Side-chain changes in an antibody Fv modelled against lipid-A-disaccharide synthase

The target sequence, from a gammaproteobacterial lipid-A-disaccharide synthase, was: MTEQRPLTIALVAGETSGDILGAGLIRALKERVPNARFVGVAGPRMQAEGCEAWYEMEETGSDGHC

The starting Fv, with heavy and light chains each numbered sequentially, was: VH: QVQLRESGPGLVKPSQTLSLTCTVSGDSVNDVFYIWNWIRQRPGRGLEWIGYIAGGEDTDYNPSLRSRIAISLETAKNQLSLRLSSVSAADTAIYYCARVSAFFKGLSIYAAMDFWGQGTLVTVSS VL: DIQMTQSPSSLSASVGDRVTITCRASHNILKALNWYQQKPGKAPKLLIYAASYLLSGVPSRFSGSGSRTDFTLTISSLQPEDFAAYYCQQTLSGSFTFGQGTRLEIK

Computed backbone of the complex, before any changes:
Amino acid sequence: MTEQRPLTIALVAGETSGDILGAGLIRALKERVPNARFVGVAGPRMQAEGCEAWYEMEETGSDGHC
Amino acid sequence: QVQLRESGPGLVKPSQTLSLTCTVSGDSVNDVFYIWNWIRQRPGRGLEWIGYIAGGEDTDYNPSLRSRIAISLETAKNQLSLRLSSVSAADTAIYYCARVSAFFKGLSIYAAMDFWGQGTLVTVSS
Amino acid sequence: DIQMTQSPSSLSASVGDRVTITCRASHNILKALNWYQQKPGKAPKLLIYAASYLLSGVPSRFSGSGSRTDFTLTISSLQPEDFAAYYCQQTLSGSFTFGQGTRLEIK
């Protein structure tokens, strides 16, 4: 691969079941696309996999993520 | 191609522990994409969710049964298990295991039980 | 805990009839509602997820609608093989609560 643009994937987890399933998806996708970024409405399990919560993105300013 | 099959003793005496296994073929029970569930159906009653275990081993249980339930994975045998302690006649039911998968619409993640075992009857009787 | 209430509890209808079954959640569950069909002596089978999306292979006479707390399952032209119990289920919260079920009898 001579060039691969970063892929940003947005996900919305309603509550616990979506957070569990979303965290599993993020882990599996990172194996195939290591530079992917994950953002959205995320619980603690998705955030532990690196998903950046939209609410936190607005609070950090300089990072602009989670 | 994914198949789930429940197995267990069929008859359990009151006050004992009900132990069931669900054997999965076609998937790995520790796969992080799935949540594995136990459901029961008491005679003349509807479906009652018992609890789940995720491939990452998060668990959650029906509050009305929570003090009596343990759900675990046995990865080497590709099984999930249910232990329900201190059983009574009220625990007589058909017990099912079921897989929960993620379904996506737009950005949202939805959960649904897309594969079920055939069920196994457990009778609690003296 | 989220309670799911189905109505009616049982229903008789003729082949060709339009049938509607309702499901009400005690709390807002957005669109996190599934419908299952259970034929006598068999395990439940997923029909609809996310309130309105048919699983592949489900006949187009089945449809679902609703959001938040009020949901419906409709069979537009009832067939003999649709004799079954139907259950709604919420999956927004960790407790994957089912409705009490609706038995559909074909005349």

The target site comprised a strand (A10 to V12), the loop residue E15, a helical stretch from T16 to A28, and the helical residues R45 and M46. All structures and binding effects were computed, and none was measured. The starting Fv, which served as the first working design, could not be placed on the target with confidence.

The first step was heavy L107F, in CDR-H3. Predicted binding by this variant resembled that of the working design. Neither the leucine nor the phenylalanine version had a reliable placement, so there were no contacts to compare, and leucine stayed.

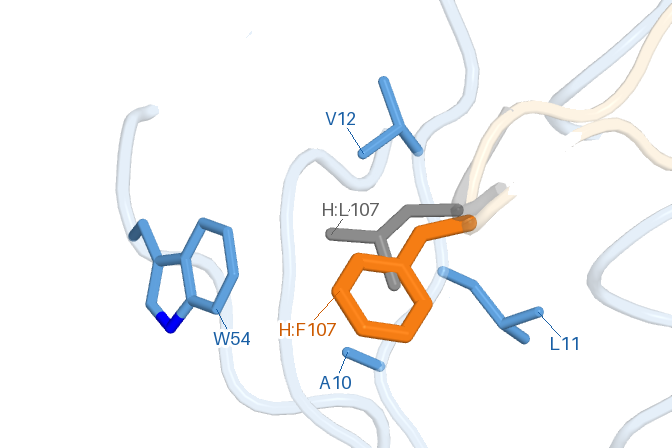
Heavy L107F near target A10, L11, V12 and W54, with the old side chain gray, the new one orange and target residues blue. Here and below, any dashes link polar atoms that lie close in one sampled model; some don't hold up in repeat predictions, and the text doesn't count them.

With heavy F33L, in CDR-H1, the modelled interaction gained greatly in strength. The Fv now settled into a defined position, with the new leucine against target L25. A branched aliphatic side chain may have fitted this hydrophobic helix face better than a rigid ring. The variant became the working design.

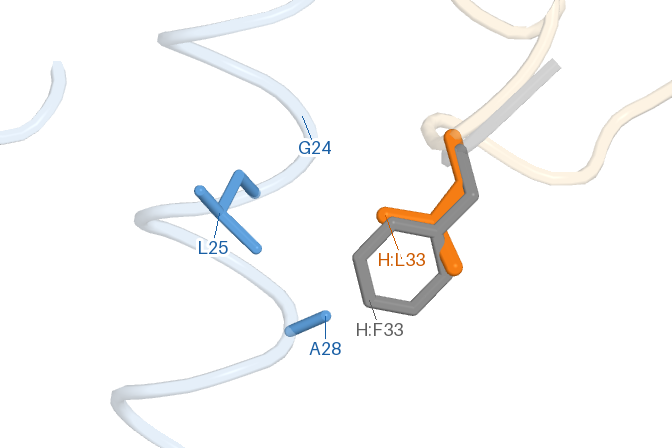
Heavy F33L beside target G24, L25 and A28.

Heavy D58L, in CDR-H2, gave essentially no change in predicted affinity. The aspartate had touched target I20 and formed a salt bridge with target R45; leucine met both residues without the charge pairing. Elsewhere, heavy V100 reached target L21 and light L92 made a backbone hydrogen bond with target T16, while heavy I35 left target S17. The salt bridge seemed dispensable, but the change was not adopted.

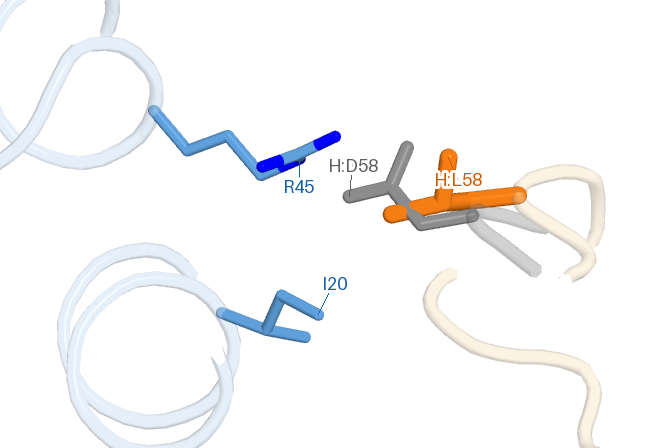
Heavy D58L beside target I20 and R45.

Binding by the heavy I109V variant was predicted to trail that of the working design. This CDR-H3 isoleucine had lain against target V12, G18 and L21, its backbone hydrogen-bonded to that of V12. Valine preserved the bond and the L21 contact but gave up the other packing, and heavy I35 lost target S17. Being one carbon shorter, valine probably underfilled the space between strand and helix.

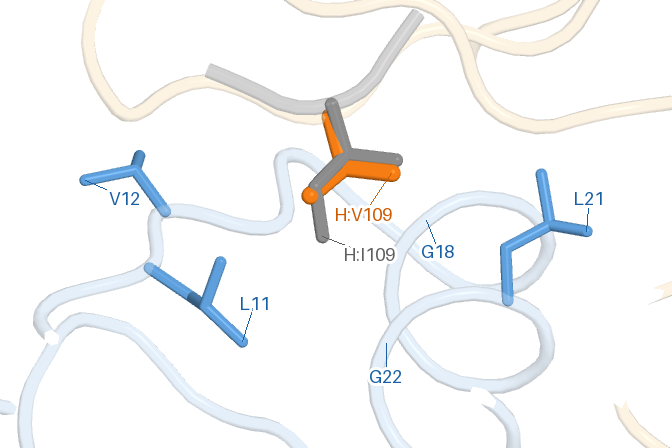
Heavy I109V among target L11, V12, G18, L21 and G22.

The computed interaction also lost strength with heavy I35L, in CDR-H1. Isoleucine had spanned target S17, I20 and L21, whereas leucine reached only L21, and heavy I109 drew away from target G18. Since the two side chains are isomers, the position of the branch probably mattered more than greasiness alone.

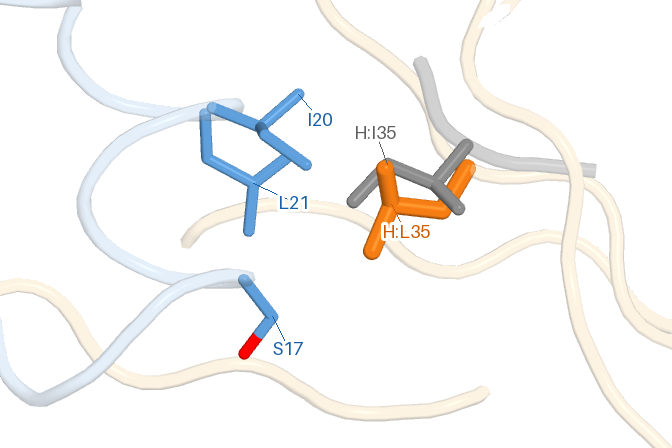
Heavy I35L beside target S17, I20 and L21.

Heavy L33G brought a large loss in predicted affinity. The contact with target L25 disappeared, and glycine only grazed target L21. A new contact between heavy L107 and target L11 did not make up the difference. Removing the side chain presumably left the helix face uncovered and may also have loosened the loop.

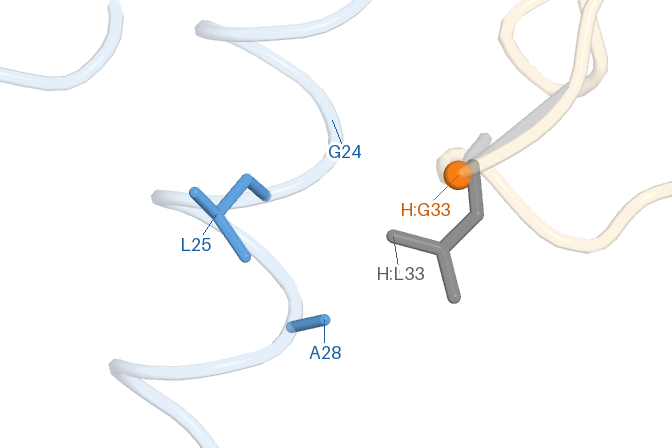
Heavy L33G beside target G24, L25 and A28.

Modelled binding by heavy A102W, in CDR-H3, fell far behind that of the working design. The alanine methyl had rested against target L21, and with tryptophan the Fv could no longer be positioned reliably. The large indole ring most likely had no room so close to the helix.

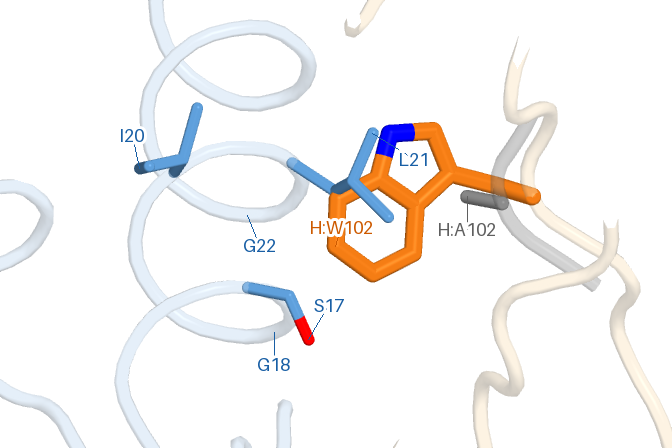
Heavy A102W, laid onto the earlier design's pose, with target S17, G18, I20, L21 and G22.

The heavy V100T variant, in the same loop, kept the predicted strength of the working design. Valine had only brushed target L21, and the similarly shaped threonine did the same. Exchanging a methyl for a hydroxyl apparently mattered little at so marginal a contact, and valine was retained.

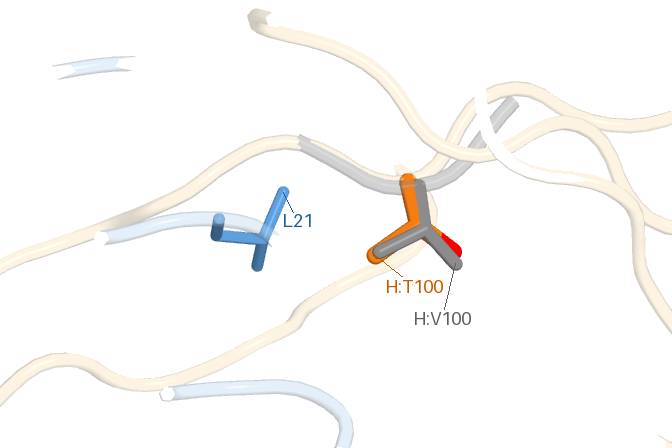
Heavy V100T beside target L21.

Light F96L, in CDR-L3, lowered the computed affinity. The phenylalanine ring had leaned on target S17, near the start of the helix, but leucine scarcely reached it. The smaller side chain seemed unable to supply the same broad contact.

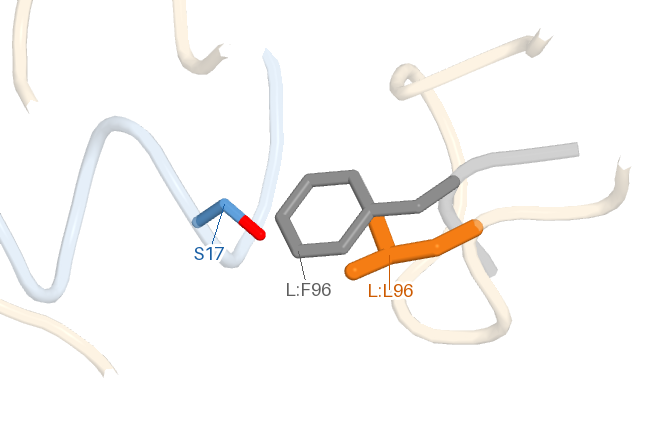
Light F96L beside target S17.

Predicted binding by heavy D58Y was close to that of the working design. Like leucine before it, tyrosine stayed against target I20 and R45 while giving up the salt bridge. Acidic, aliphatic and aromatic side chains had thus performed alike, perhaps because packing could substitute for a charge pair. Aspartate remained.

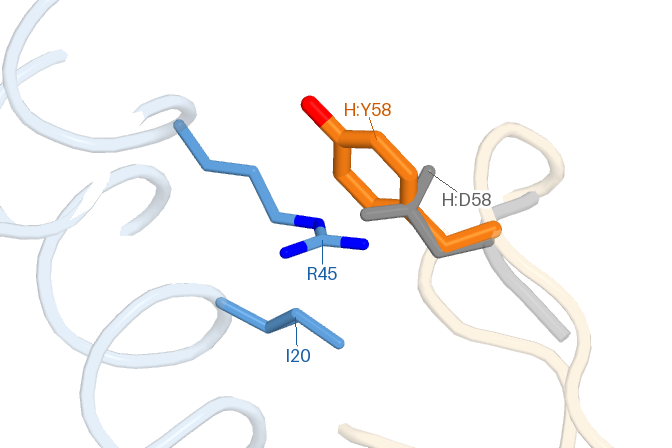
Heavy D58Y beside target I20 and R45.

The modelled interaction weakened with heavy F104H, in CDR-H3. Phenylalanine had been seated against target L25, whereas histidine made only glancing contact with target L11 and L25, and heavy I109 lost target G18. A smaller, more polar ring was probably a poorer partner for these leucines.

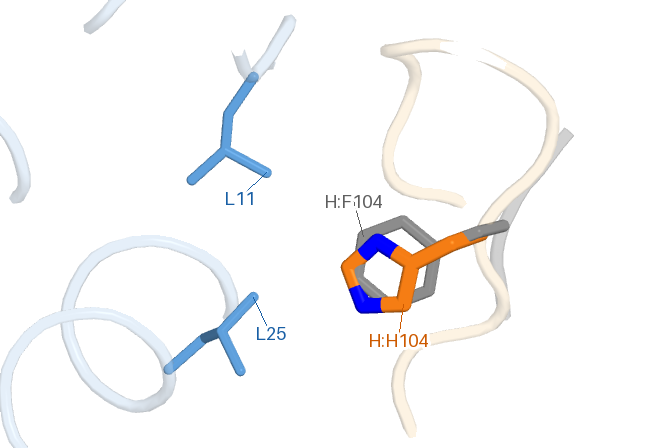
Heavy F104H beside target L11 and L25.

Light L92S, in CDR-L3, produced a gain in predicted affinity. Leucine had touched target G14; serine instead lay against target E15 and hydrogen-bonded with T16, including a link between the backbones. Heavy V32, heavy V100 and light A32 picked up contacts with target A28, L21 and E15, respectively, while heavy I35 lost target S17 and heavy D58 its packing with target I20 and R45. A small polar residue may have let the loop approach this polar patch more closely. The change joined heavy F33L in the working design.

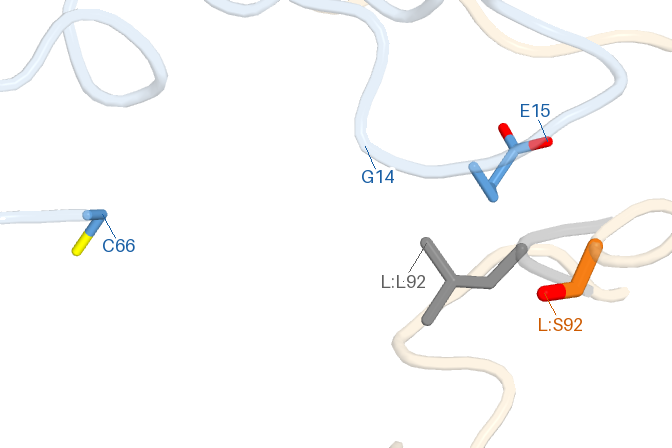
Light L92S near target G14, E15 and C66.

Binding by heavy A102I was predicted to trail that of the working design by a wide margin. Isoleucine kept the alanine's contact with target L21 and added L25, but heavy I109 lost its own contact with L21. Together with the tryptophan result, this suggested that extra bulk here crowded the interface, even when it touched more of the target.

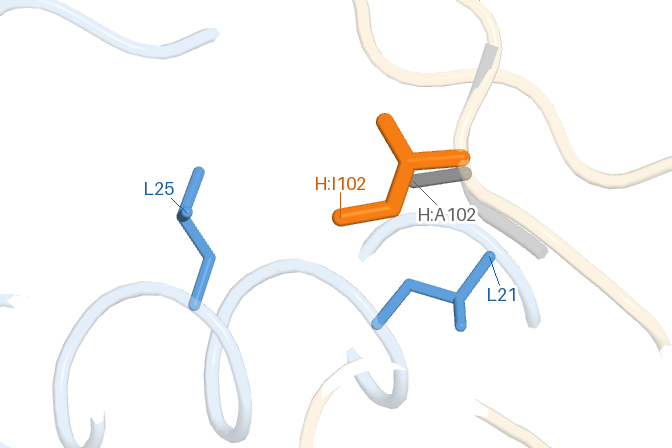
Heavy A102I beside target L21 and L25.

With heavy L33N, the computed interaction lost strength. Leucine had by now covered target L25 and A28, and asparagine traded that packing for a hydrogen bond to the L25 backbone. Heavy V32 also left target A28, and light S92 lost a hydrogen bond to target T16. The new polar bond apparently could not replace a hydrophobic side chain of similar size.

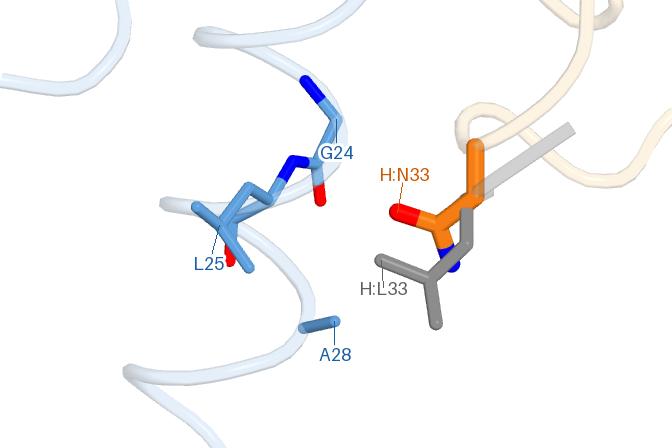
Heavy L33N beside target G24, L25 and A28.

Heavy I109E caused a large loss in predicted affinity. Isoleucine had nestled among target L11, G18 and L21 while bonding to the V12 backbone, but the glutamate variant had no dependable placement. Burying a charge among these nonpolar residues would be costly, which probably explained why it fared so poorly.

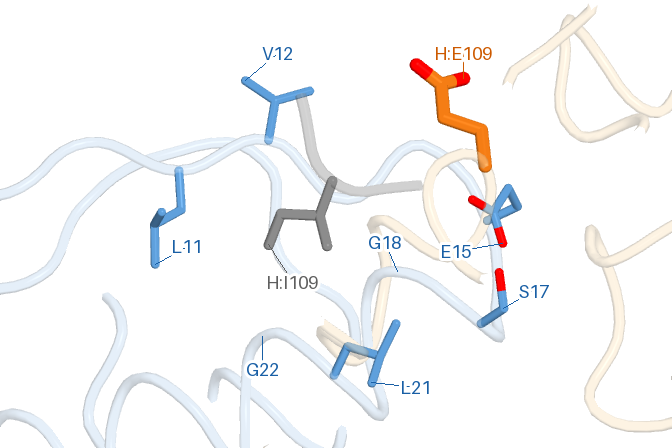
Heavy I109E, laid onto the earlier design's pose, with target L11, V12, E15, S17, G18, L21 and G22.

Modelled binding by heavy V100K resembled that of the working design. Lysine exchanged the valine's contact with target L21 for a hydrogen bond to target S17. Heavy I35 regained S17, while heavy V32 lost target R27 and A28 and heavy L33 lost A28. These shifts may have offset one another, and valine again stayed.

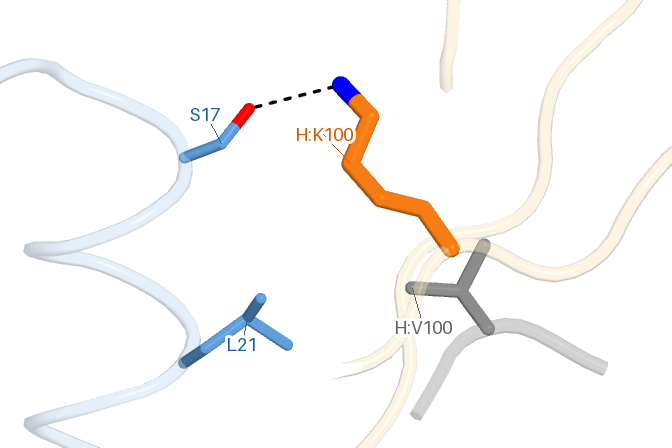
Heavy V100K beside target S17 and L21.

The interaction made by light T91H, in CDR-L3, was predicted to gain strength. Threonine had offered a backbone hydrogen bond to target S17; histidine preserved it and added side-chain hydrogen bonds to target E15 and S17. Heavy D58 returned to target I20 and R45, although the contacts that heavy V32, heavy V100 and light A32 had gained with light L92S lapsed. The longer imidazole probably reached polar partners that threonine could not. This change was carried into the working design.

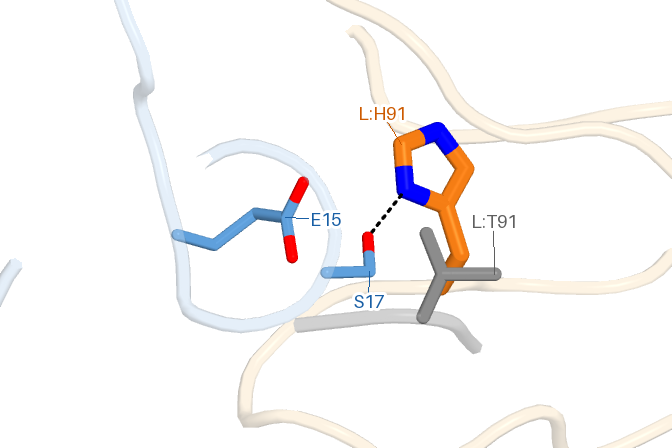
Light T91H beside target E15 and S17.

Heavy L107G sharply reduced the computed affinity. Glycine kept the backbone hydrogen bond with target V12 but lost the leucine's contact with target A10. Heavy L33, D58 and I109 also parted from target A28, I20 and L11, respectively. The leucine seemed to steady CDR-H3 along the strand in a way that backbone bonding alone could not.

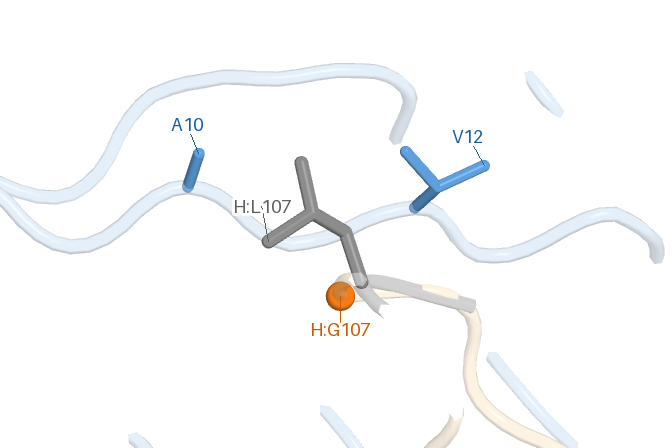
Heavy L107G beside target A10 and V12.

The best design overall was heavy F33L + light L92S + light T91H, which had a confidently modelled interface and far better predicted binding than the start.

Its sequence was: VH: QVQLRESGPGLVKPSQTLSLTCTVSGDSVNDVLYIWNWIRQRPGRGLEWIGYIAGGEDTDYNPSLRSRIAISLETAKNQLSLRLSSVSAADTAIYYCARVSAFFKGLSIYAAMDFWGQGTLVTVSS VL: DIQMTQSPSSLSASVGDRVTITCRASHNILKALNWYQQKPGKAPKLLIYAASYLLSGVPSRFSGSGSRTDFTLTISSLQPEDFAAYYCQQHSSGSFTFGQGTRLEIK

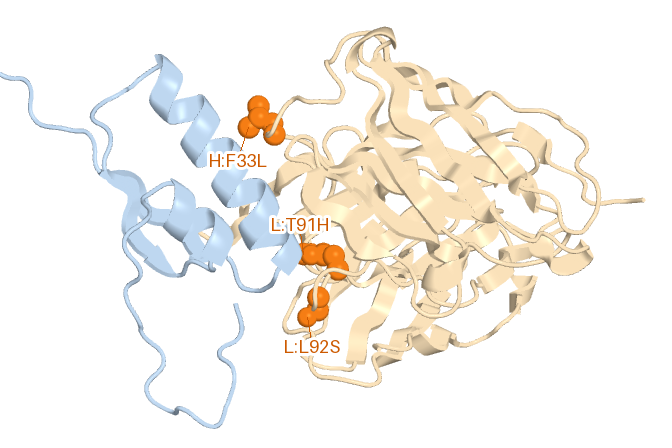
The final complex, with the target pale blue, the Fv pale orange and side chains that differ from the start as orange spheres.

The predictions favored a closely fitted hydrophobic surface over the target's helix and strand. On the helix, this meant leucine at heavy 33 for target L25 and A28, isoleucine at heavy 35 for target I20 and L21, phenylalanine at heavy 104 for target L25, and a small alanine at heavy 102 for target L21. Heavy V32 and Y52 also met the helix but were never varied. Along the strand, heavy L107 and I109 combined backbone hydrogen bonds to target V12 with nonpolar packing, and both appeared to need their side chains.

Around target E15 to S17, the predictions favored a hydrogen-bonding histidine at light 91, a small polar serine at light 92 and an aromatic ring at light 96, although the serine's own contacts were not evident in the final model. Heavy 58 and 100 tolerated every replacement tried, so the salt bridge to target R45 appeared optional. The features to avoid, by these predictions, were bulk at heavy 102, charge or a shorter side chain at heavy 109, glycine at heavy 33 or 107, phenylalanine at heavy 33, leucine at heavy 35 or light 96, and polar replacements facing target L25.